# Designing a minibinder for a helix-turn-helix regulator

The starting design is an 88-residue minibinder that lays its first and fourth helices against an HTH-type transcriptional regulator from Eubacteriales. Every structure and outcome here is computed, and none rests on a binding measurement.

Target sequence: MNNLKELRTERNLKQKDVALKVGITTSYYGMIESGTRVPSLAIAIKLSKCFGVSIEKIFLNTNTTRCCLKERS

Starting binder: SSMSEREAEEIIHEIAEYLLRLQKEIEEDREVVRRRVLRRIARRRGYSSARAAWRALSRRVRRFMRFLTDRFIREVRAAKAARRRAAS

Predicted complex (target, then binder):
Amino acid sequence: MNNLKELRTERNLKQKDVALKVGITTSYYGMIESGTRVPSLAIAIKLSKCFGVSIEKIFLNTNTTRCCLKERS
Amino acid sequence: SSMSEREAEEIIHEIAEYLLRLQKEIEEDREVVRRRVLRRIARRRGYSSARAAWRALSRRVRRFMRFLTDRFIREVRAAKAARRRAAS
Repeated sequence: MNNLKELRTERNLKQKDVALKVGITTSYYGMIESGTRVPSLAIAIKLSKCFGVSIEKIFLNTNTTRCCLKERS
Repeated sequence: SSMSEREAEEIIHEIAEYLLRLQKEIEEDREVVRRRVLRRIARRRGYSSARAAWRALSRRVRRFMRFLTDRFIREVRAAKAARRRAAS
């Protein structure tokens, strides 16, 4: 995920703090942050609200998601 | 004239929120879900029909709608499978 780690660290939050806010395990959040897993719709919406960023930015974490969401220029 | 980045982001957010509400209806037919999403957009944005809404959407929004719909269907199918196991 582009910038999820930066968004979290800018707010002085640990991974467990974000995981608690969105109602998932710290391990699952860590996988989302690293790009290993794509979050569910419910979690993506909660992360978008938590960090104040578009849902697109939440999903821009895997090559498949990145390919589907980015516009060609 | 053309859809702005801000408009696209707003519509994408509305699609995601609406799909989350649709999950409780356990609909897994991709065509039905797409039509319902487009009808929702048409009502909120003032298009005359789902077809008119589709034509007005930018390629960015169309791509993201397809991605979200596919992900929604996977989540609905997984939830239905879990319900069958819990019920048996």

On helix 1, binder E9, I12 and H13 touch target S54, E56 and I55, respectively. Binder A16 and L20 meet target I45, and binder E17 pairs with target K49. On helix 4, binder R60 pairs with target E56, while binder F64, F67 and L68 gather around target F59. Binder R71, F72 and E75 cover the target's V38 to L41 stretch.

Mutations always refer to the binder. Each variant is built on, and compared with, the best design so far.

## Helix 4 and its neighbors on helix 1

What does F64K+R71H do? It is predicted to destabilize the complex greatly, and no reliable pose emerges. Binder F64 had packed against target I55, E56, F59 and L69, and binder R71 had hydrogen-bonded to the backbone of target V38 and P39. With both changed, neither can be singled out.

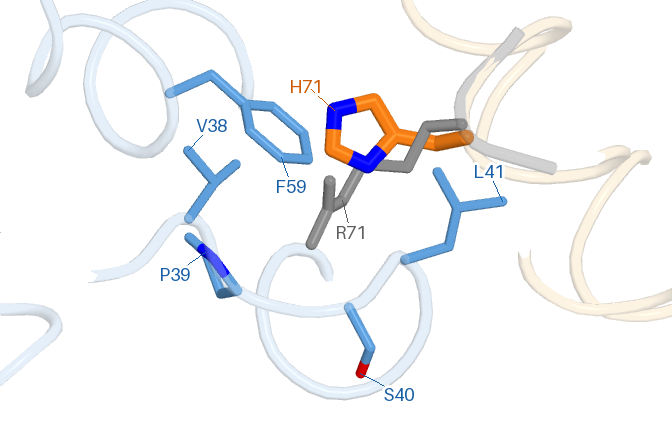
R71H overlaid on the earlier pose near target V38, P39 and F59, with the old side chain gray, the new one orange and target residues blue. Each close-up shows one of several predicted models, with close polar atoms joined by dashes; the description keeps to bonds found in a majority of the models.

How does E75K fare? A large destabilization is predicted, with no dependable pose. Binder E75 rests on target S40 and L41 and hydrogen-bonds to the L41 backbone at the start of a helix. Such sites often expose backbone NH groups, which would suit a carboxylate and disfavor lysine.

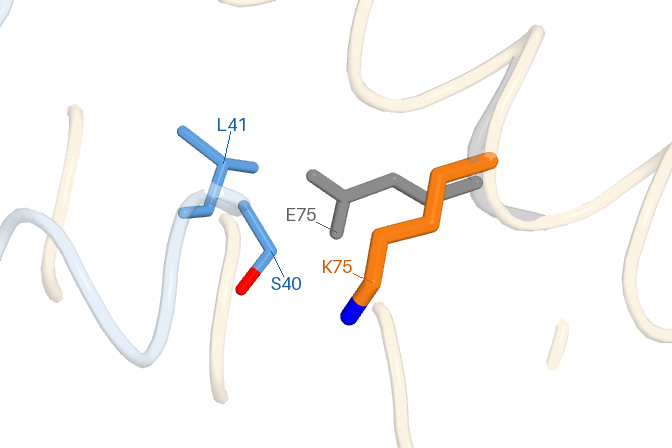
E75K overlaid on the earlier pose beside target S40 and L41.

What follows from H13Q+R71H? The pair is predicted to stabilize the complex and becomes the best design so far. Binder Q13 keeps histidine's contact with target I55 and adds hydrogen bonds to that residue's backbone and to target S48. Binder H71 retains the bond to target P39 and contact with F59 but lets go of V38, and binder F72 leaves target L41. Glutamine's new bonds may explain the gain, though neither mutation is tested alone.

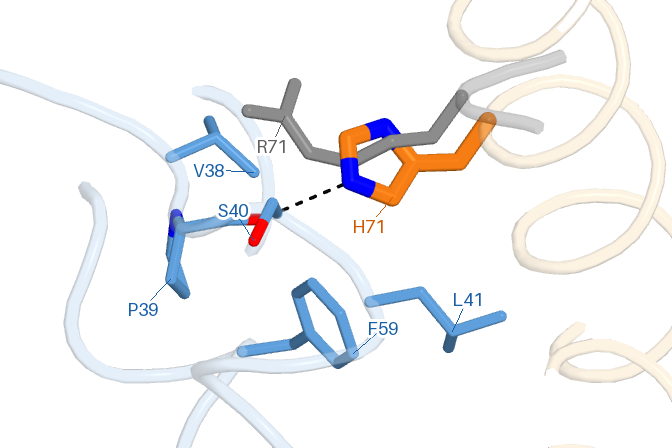
R71H beside target V38, P39 and F59.

What happens with E17D+E75W? This variant is predicted to destabilize the complex severely, and its placement is uncertain. Binder E17 now only grazes target I45 and K49, so losing E75's backbone bond to target L41 is the likelier cause, although the effects cannot be separated.

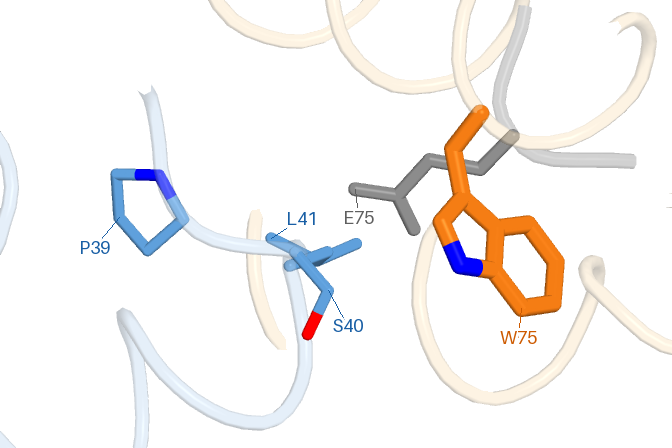
E75W beside target P39, S40 and L41.

And E75D alone? The prediction is a much less stable complex without a trustworthy pose. Aspartate keeps the charge but is one carbon shorter, suggesting that reach toward target S40 and L41 also matters.

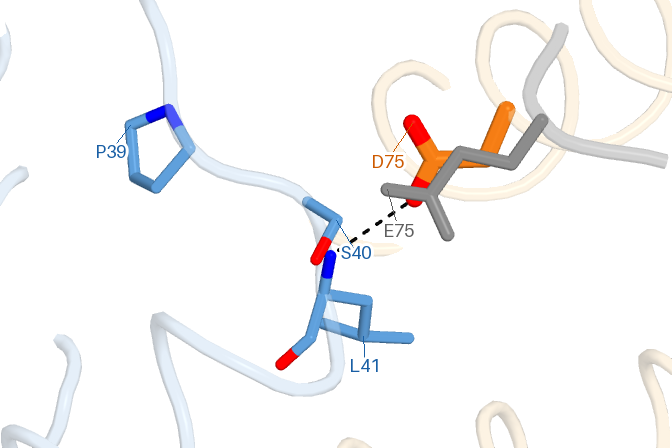
E75D beside target P39, S40 and L41.

## The interface around target E56 and F59

What is the effect of E9D? Predicted stability is essentially unchanged, and E9 stays. The helix 1 glutamate had touched target S54, whereas aspartate sits near the like charge of target E56. In this pose, the exchange appears to matter little.

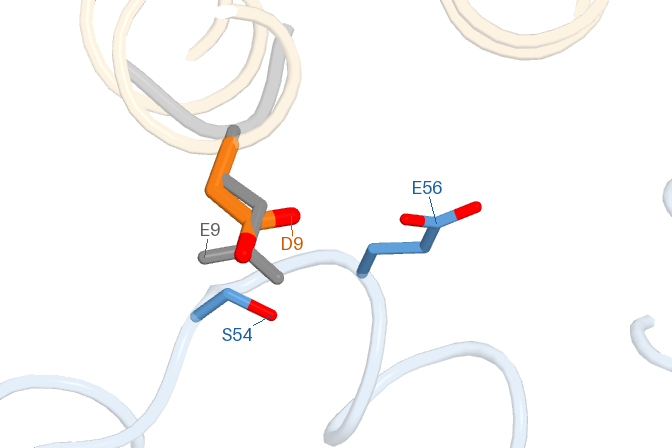
E9D near target S54 and E56.

How does the complex respond to F64Y? It is predicted to be strongly destabilized, with no convincing pose. Binder F64 lies against target E56, F59 and L69, and this largely nonpolar spot may offer neither room nor a partner for the added hydroxyl.

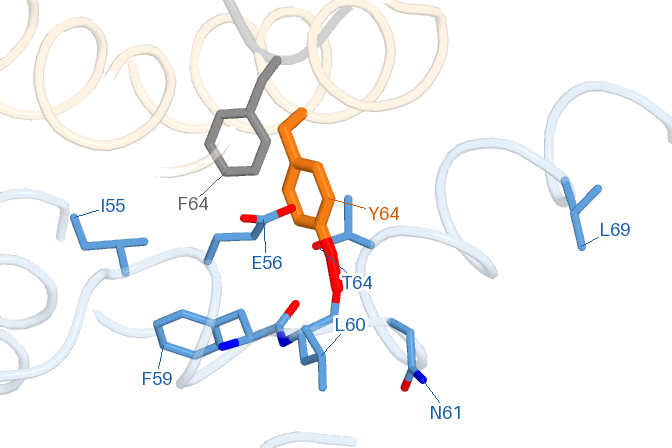
F64Y among target E56, F59 and L69.

What comes of L20P+F67H? Together they are predicted to destabilize the complex sharply, leaving the pose unresolved. Binder L20 had covered target A42 and I45, and binder F67 had met target F59, T65 and L69. Proline can disrupt helix 1 and histidine is more polar than phenylalanine, so either could contribute.

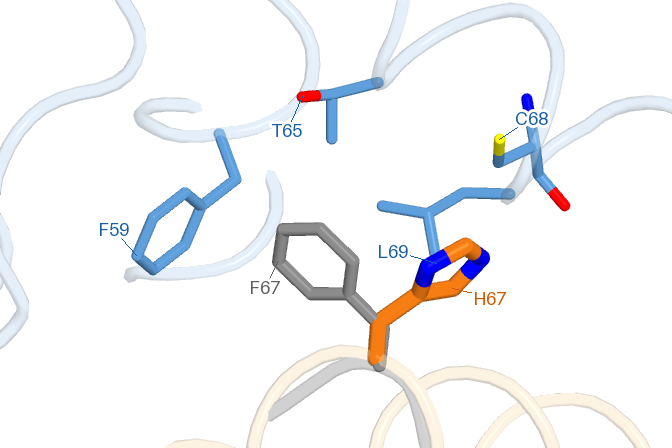
F67H overlaid on the earlier pose near target F59, T65 and L69.

How about L68M+E75D? A large loss of stability is predicted. The binder shifts, with M68 touching target L41 and I55 where leucine had touched F59. Binder D75 keeps the backbone bond to target L41 but no longer packs against that residue, and binder F64 loses target F59 and L69. New contacts, including a salt bridge from binder E9 to target K57, evidently do not compensate. The backbone bond alone seems insufficient.

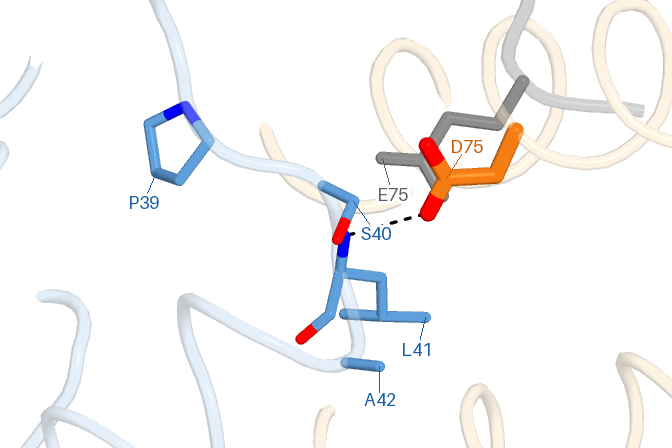
E75D beside target S40, L41 and A42.

What does F64K do by itself? It is predicted to stabilize the complex and is carried forward. Binder K64 gives up target F59 and L69, forms a salt bridge with target E56, and both touches target L60 and hydrogen-bonds to its backbone. The pose shifts, so binder E9 gains a hydrogen bond to target S54 and a salt bridge with K57, while binder F67 leaves its old partners.

This design differs from the earlier F64K+R71H variant only by H13Q. Lysine's benefit therefore seems to depend on Q13.

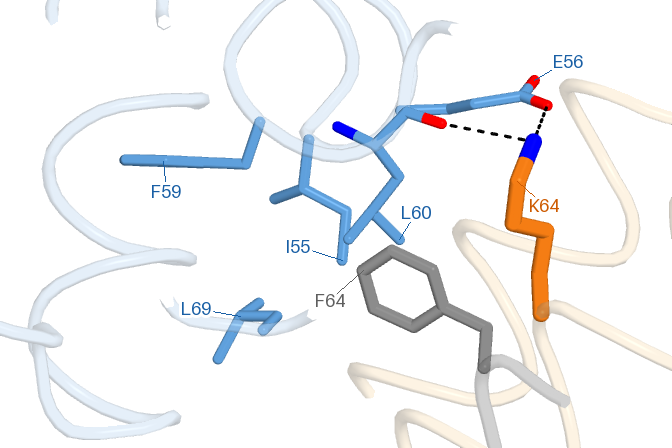
F64K near target E56, F59 and L60.

What does E9H bring? It is predicted to destabilize the complex substantially. Binder H9 hydrogen-bonds to target E56 and still touches K57, but the bond to target S54 and the salt bridge are gone. The shifted pose probably relies on an acid here.

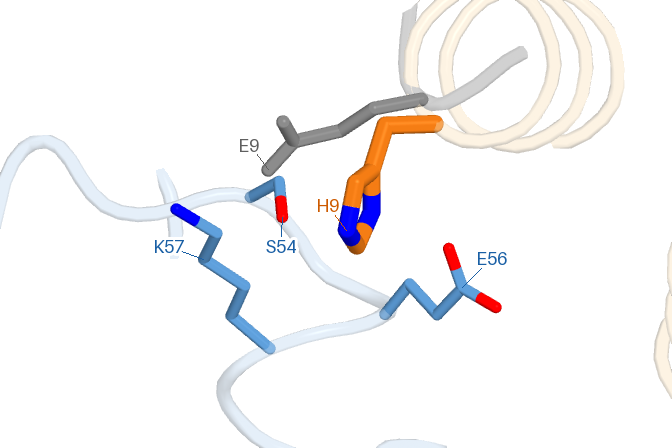
E9H near target S54, E56 and K57.

## Along helix 4

How does E75I turn out? Predicted stability falls steeply, and no pose is well supported. Isoleucine could in principle pack against target L41, but its side chain cannot replace glutamate's hydrogen bond.

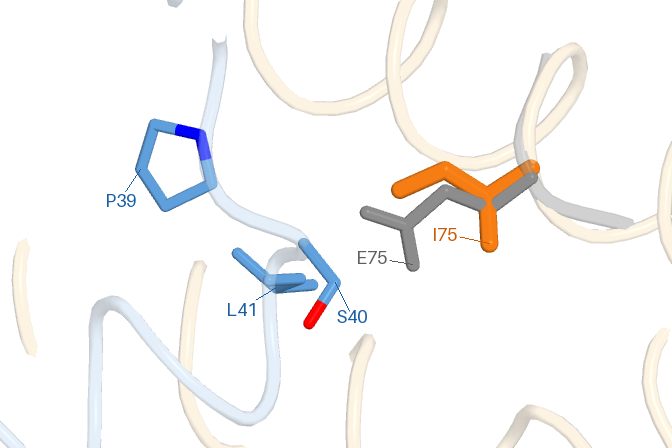
E75I overlaid on the earlier pose beside target P39, S40 and L41.

What results from F67L? This mutation is predicted to stabilize the complex, giving a new best design so far. Binder F67 had come to rest on target K70 and E71, whereas leucine merely brushes target C67. The contacts do not explain the gain, though a bulky ring may be unnecessary in this pose.

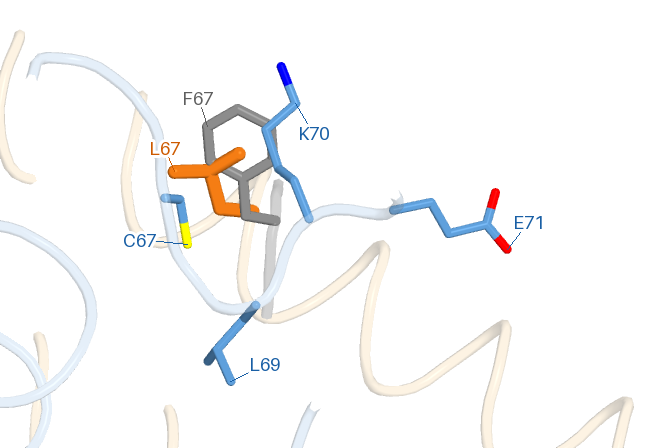
F67L near target C67, K70 and E71.

What about E75L? It is predicted to destabilize the complex heavily, with no credible pose. Like isoleucine, leucine offers no polar group to the backbone of target L41.

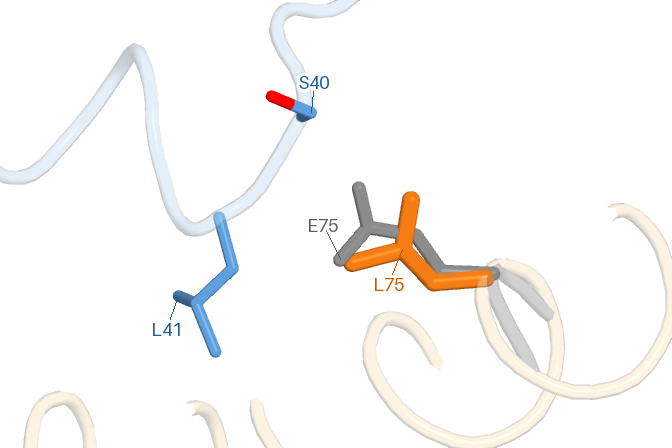
E75L overlaid on the earlier pose beside target S40 and L41.

What does E75K do in the present design? Again a large destabilization is predicted, and the binder cannot be placed reliably. The changes elsewhere apparently leave the preference for glutamate beside target S40 and L41 intact.

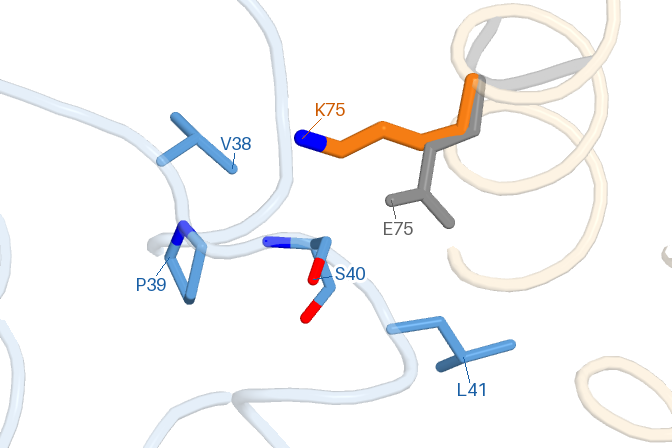
E75K overlaid on the earlier pose near target P39, S40 and L41.

And E75S? The complex is predicted to be far less stable, with its pose in doubt. Serine can form hydrogen bonds, but it is uncharged and probably too short to engage target L41 as glutamate does.

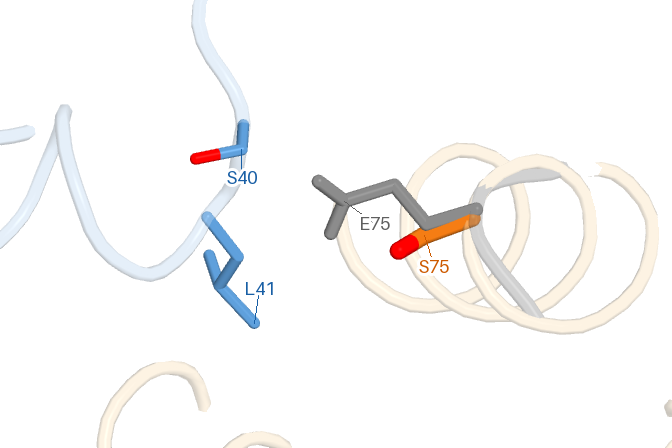
E75S overlaid on the earlier pose beside target S40 and L41.

## Where the two helices meet the target

What is the consequence of Q13T? It is predicted to destabilize the complex greatly. Binder T13 only skims target S54, losing glutamine's hydrogen bonds to target S48 and I55. This isolates position 13 and suggests that it needs reach as well as polarity.

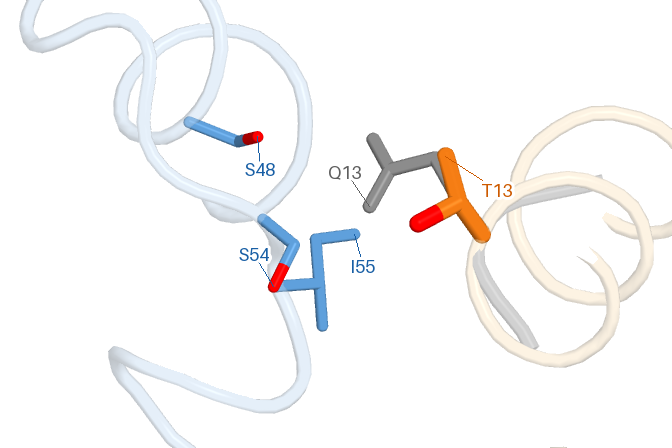
Q13T near target S48, S54 and I55.

How does L20Q+E75Y fare? A severe destabilization is predicted, with no settled pose. Glutamine replaces a nonpolar partner of target A42 and I45, while tyrosine replaces the carboxylate beside target L41. Other results at position 75 suggest that the latter could suffice, so the effect of L20Q remains unknown.

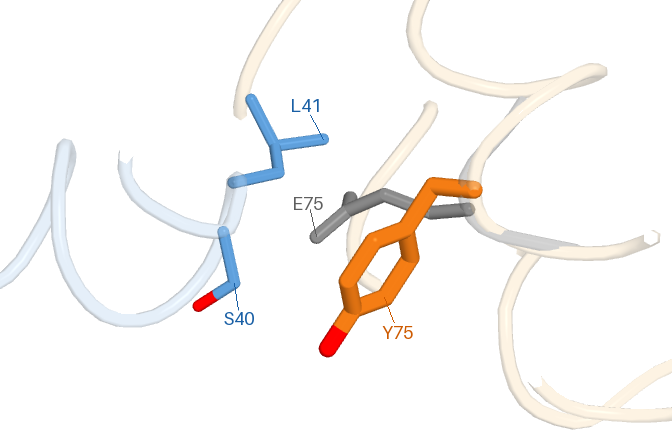
E75Y overlaid on the earlier pose beside target S40 and L41.

## What the target wants from a binder

The best design overall carries H13Q+F64K+F67L+R71H. Its interface is modelled with confidence, and the complex is predicted to be far more stable than at the start.

Final binder: SSMSEREAEEIIQEIAEYLLRLQKEIEEDREVVRRRVLRRIARRRGYSSARAAWRALSRRVRRKMRLLTDHFIREVRAAKAARRRAAS

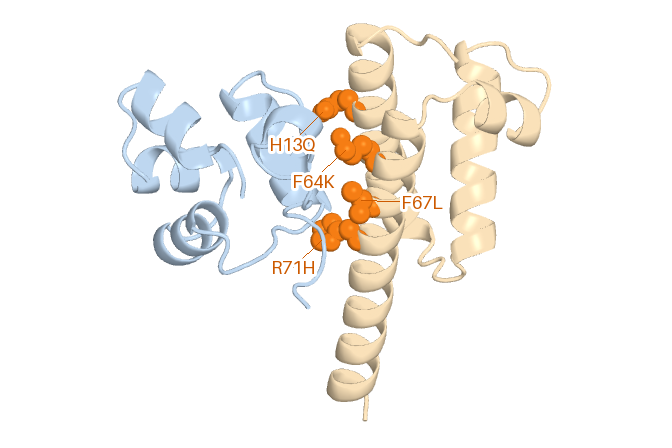
The whole final complex, with the target pale blue, the binder pale orange and side chains that differ from the start as orange spheres.

The predictions favor glutamate at binder position 75, against target S40 and L41, and glutamine at 13, reaching target S48 and the I55 backbone. Alongside Q13, they favor lysine at 64, which joins binder R60 in pairing with target E56. In that pose, glutamate at 9 suits target S54 and K57, and leucine is preferred to phenylalanine at 67.

Binder A16, L20 and L68 supply nonpolar contact with target A42, I45, I55 and L60, and binder H71 bonds to the target P39 backbone, though their individual contributions are not isolated.

The predictions argue against threonine at 13, tyrosine at 64 and histidine at 9. Most consistently, they argue against replacing E75, even with aspartate.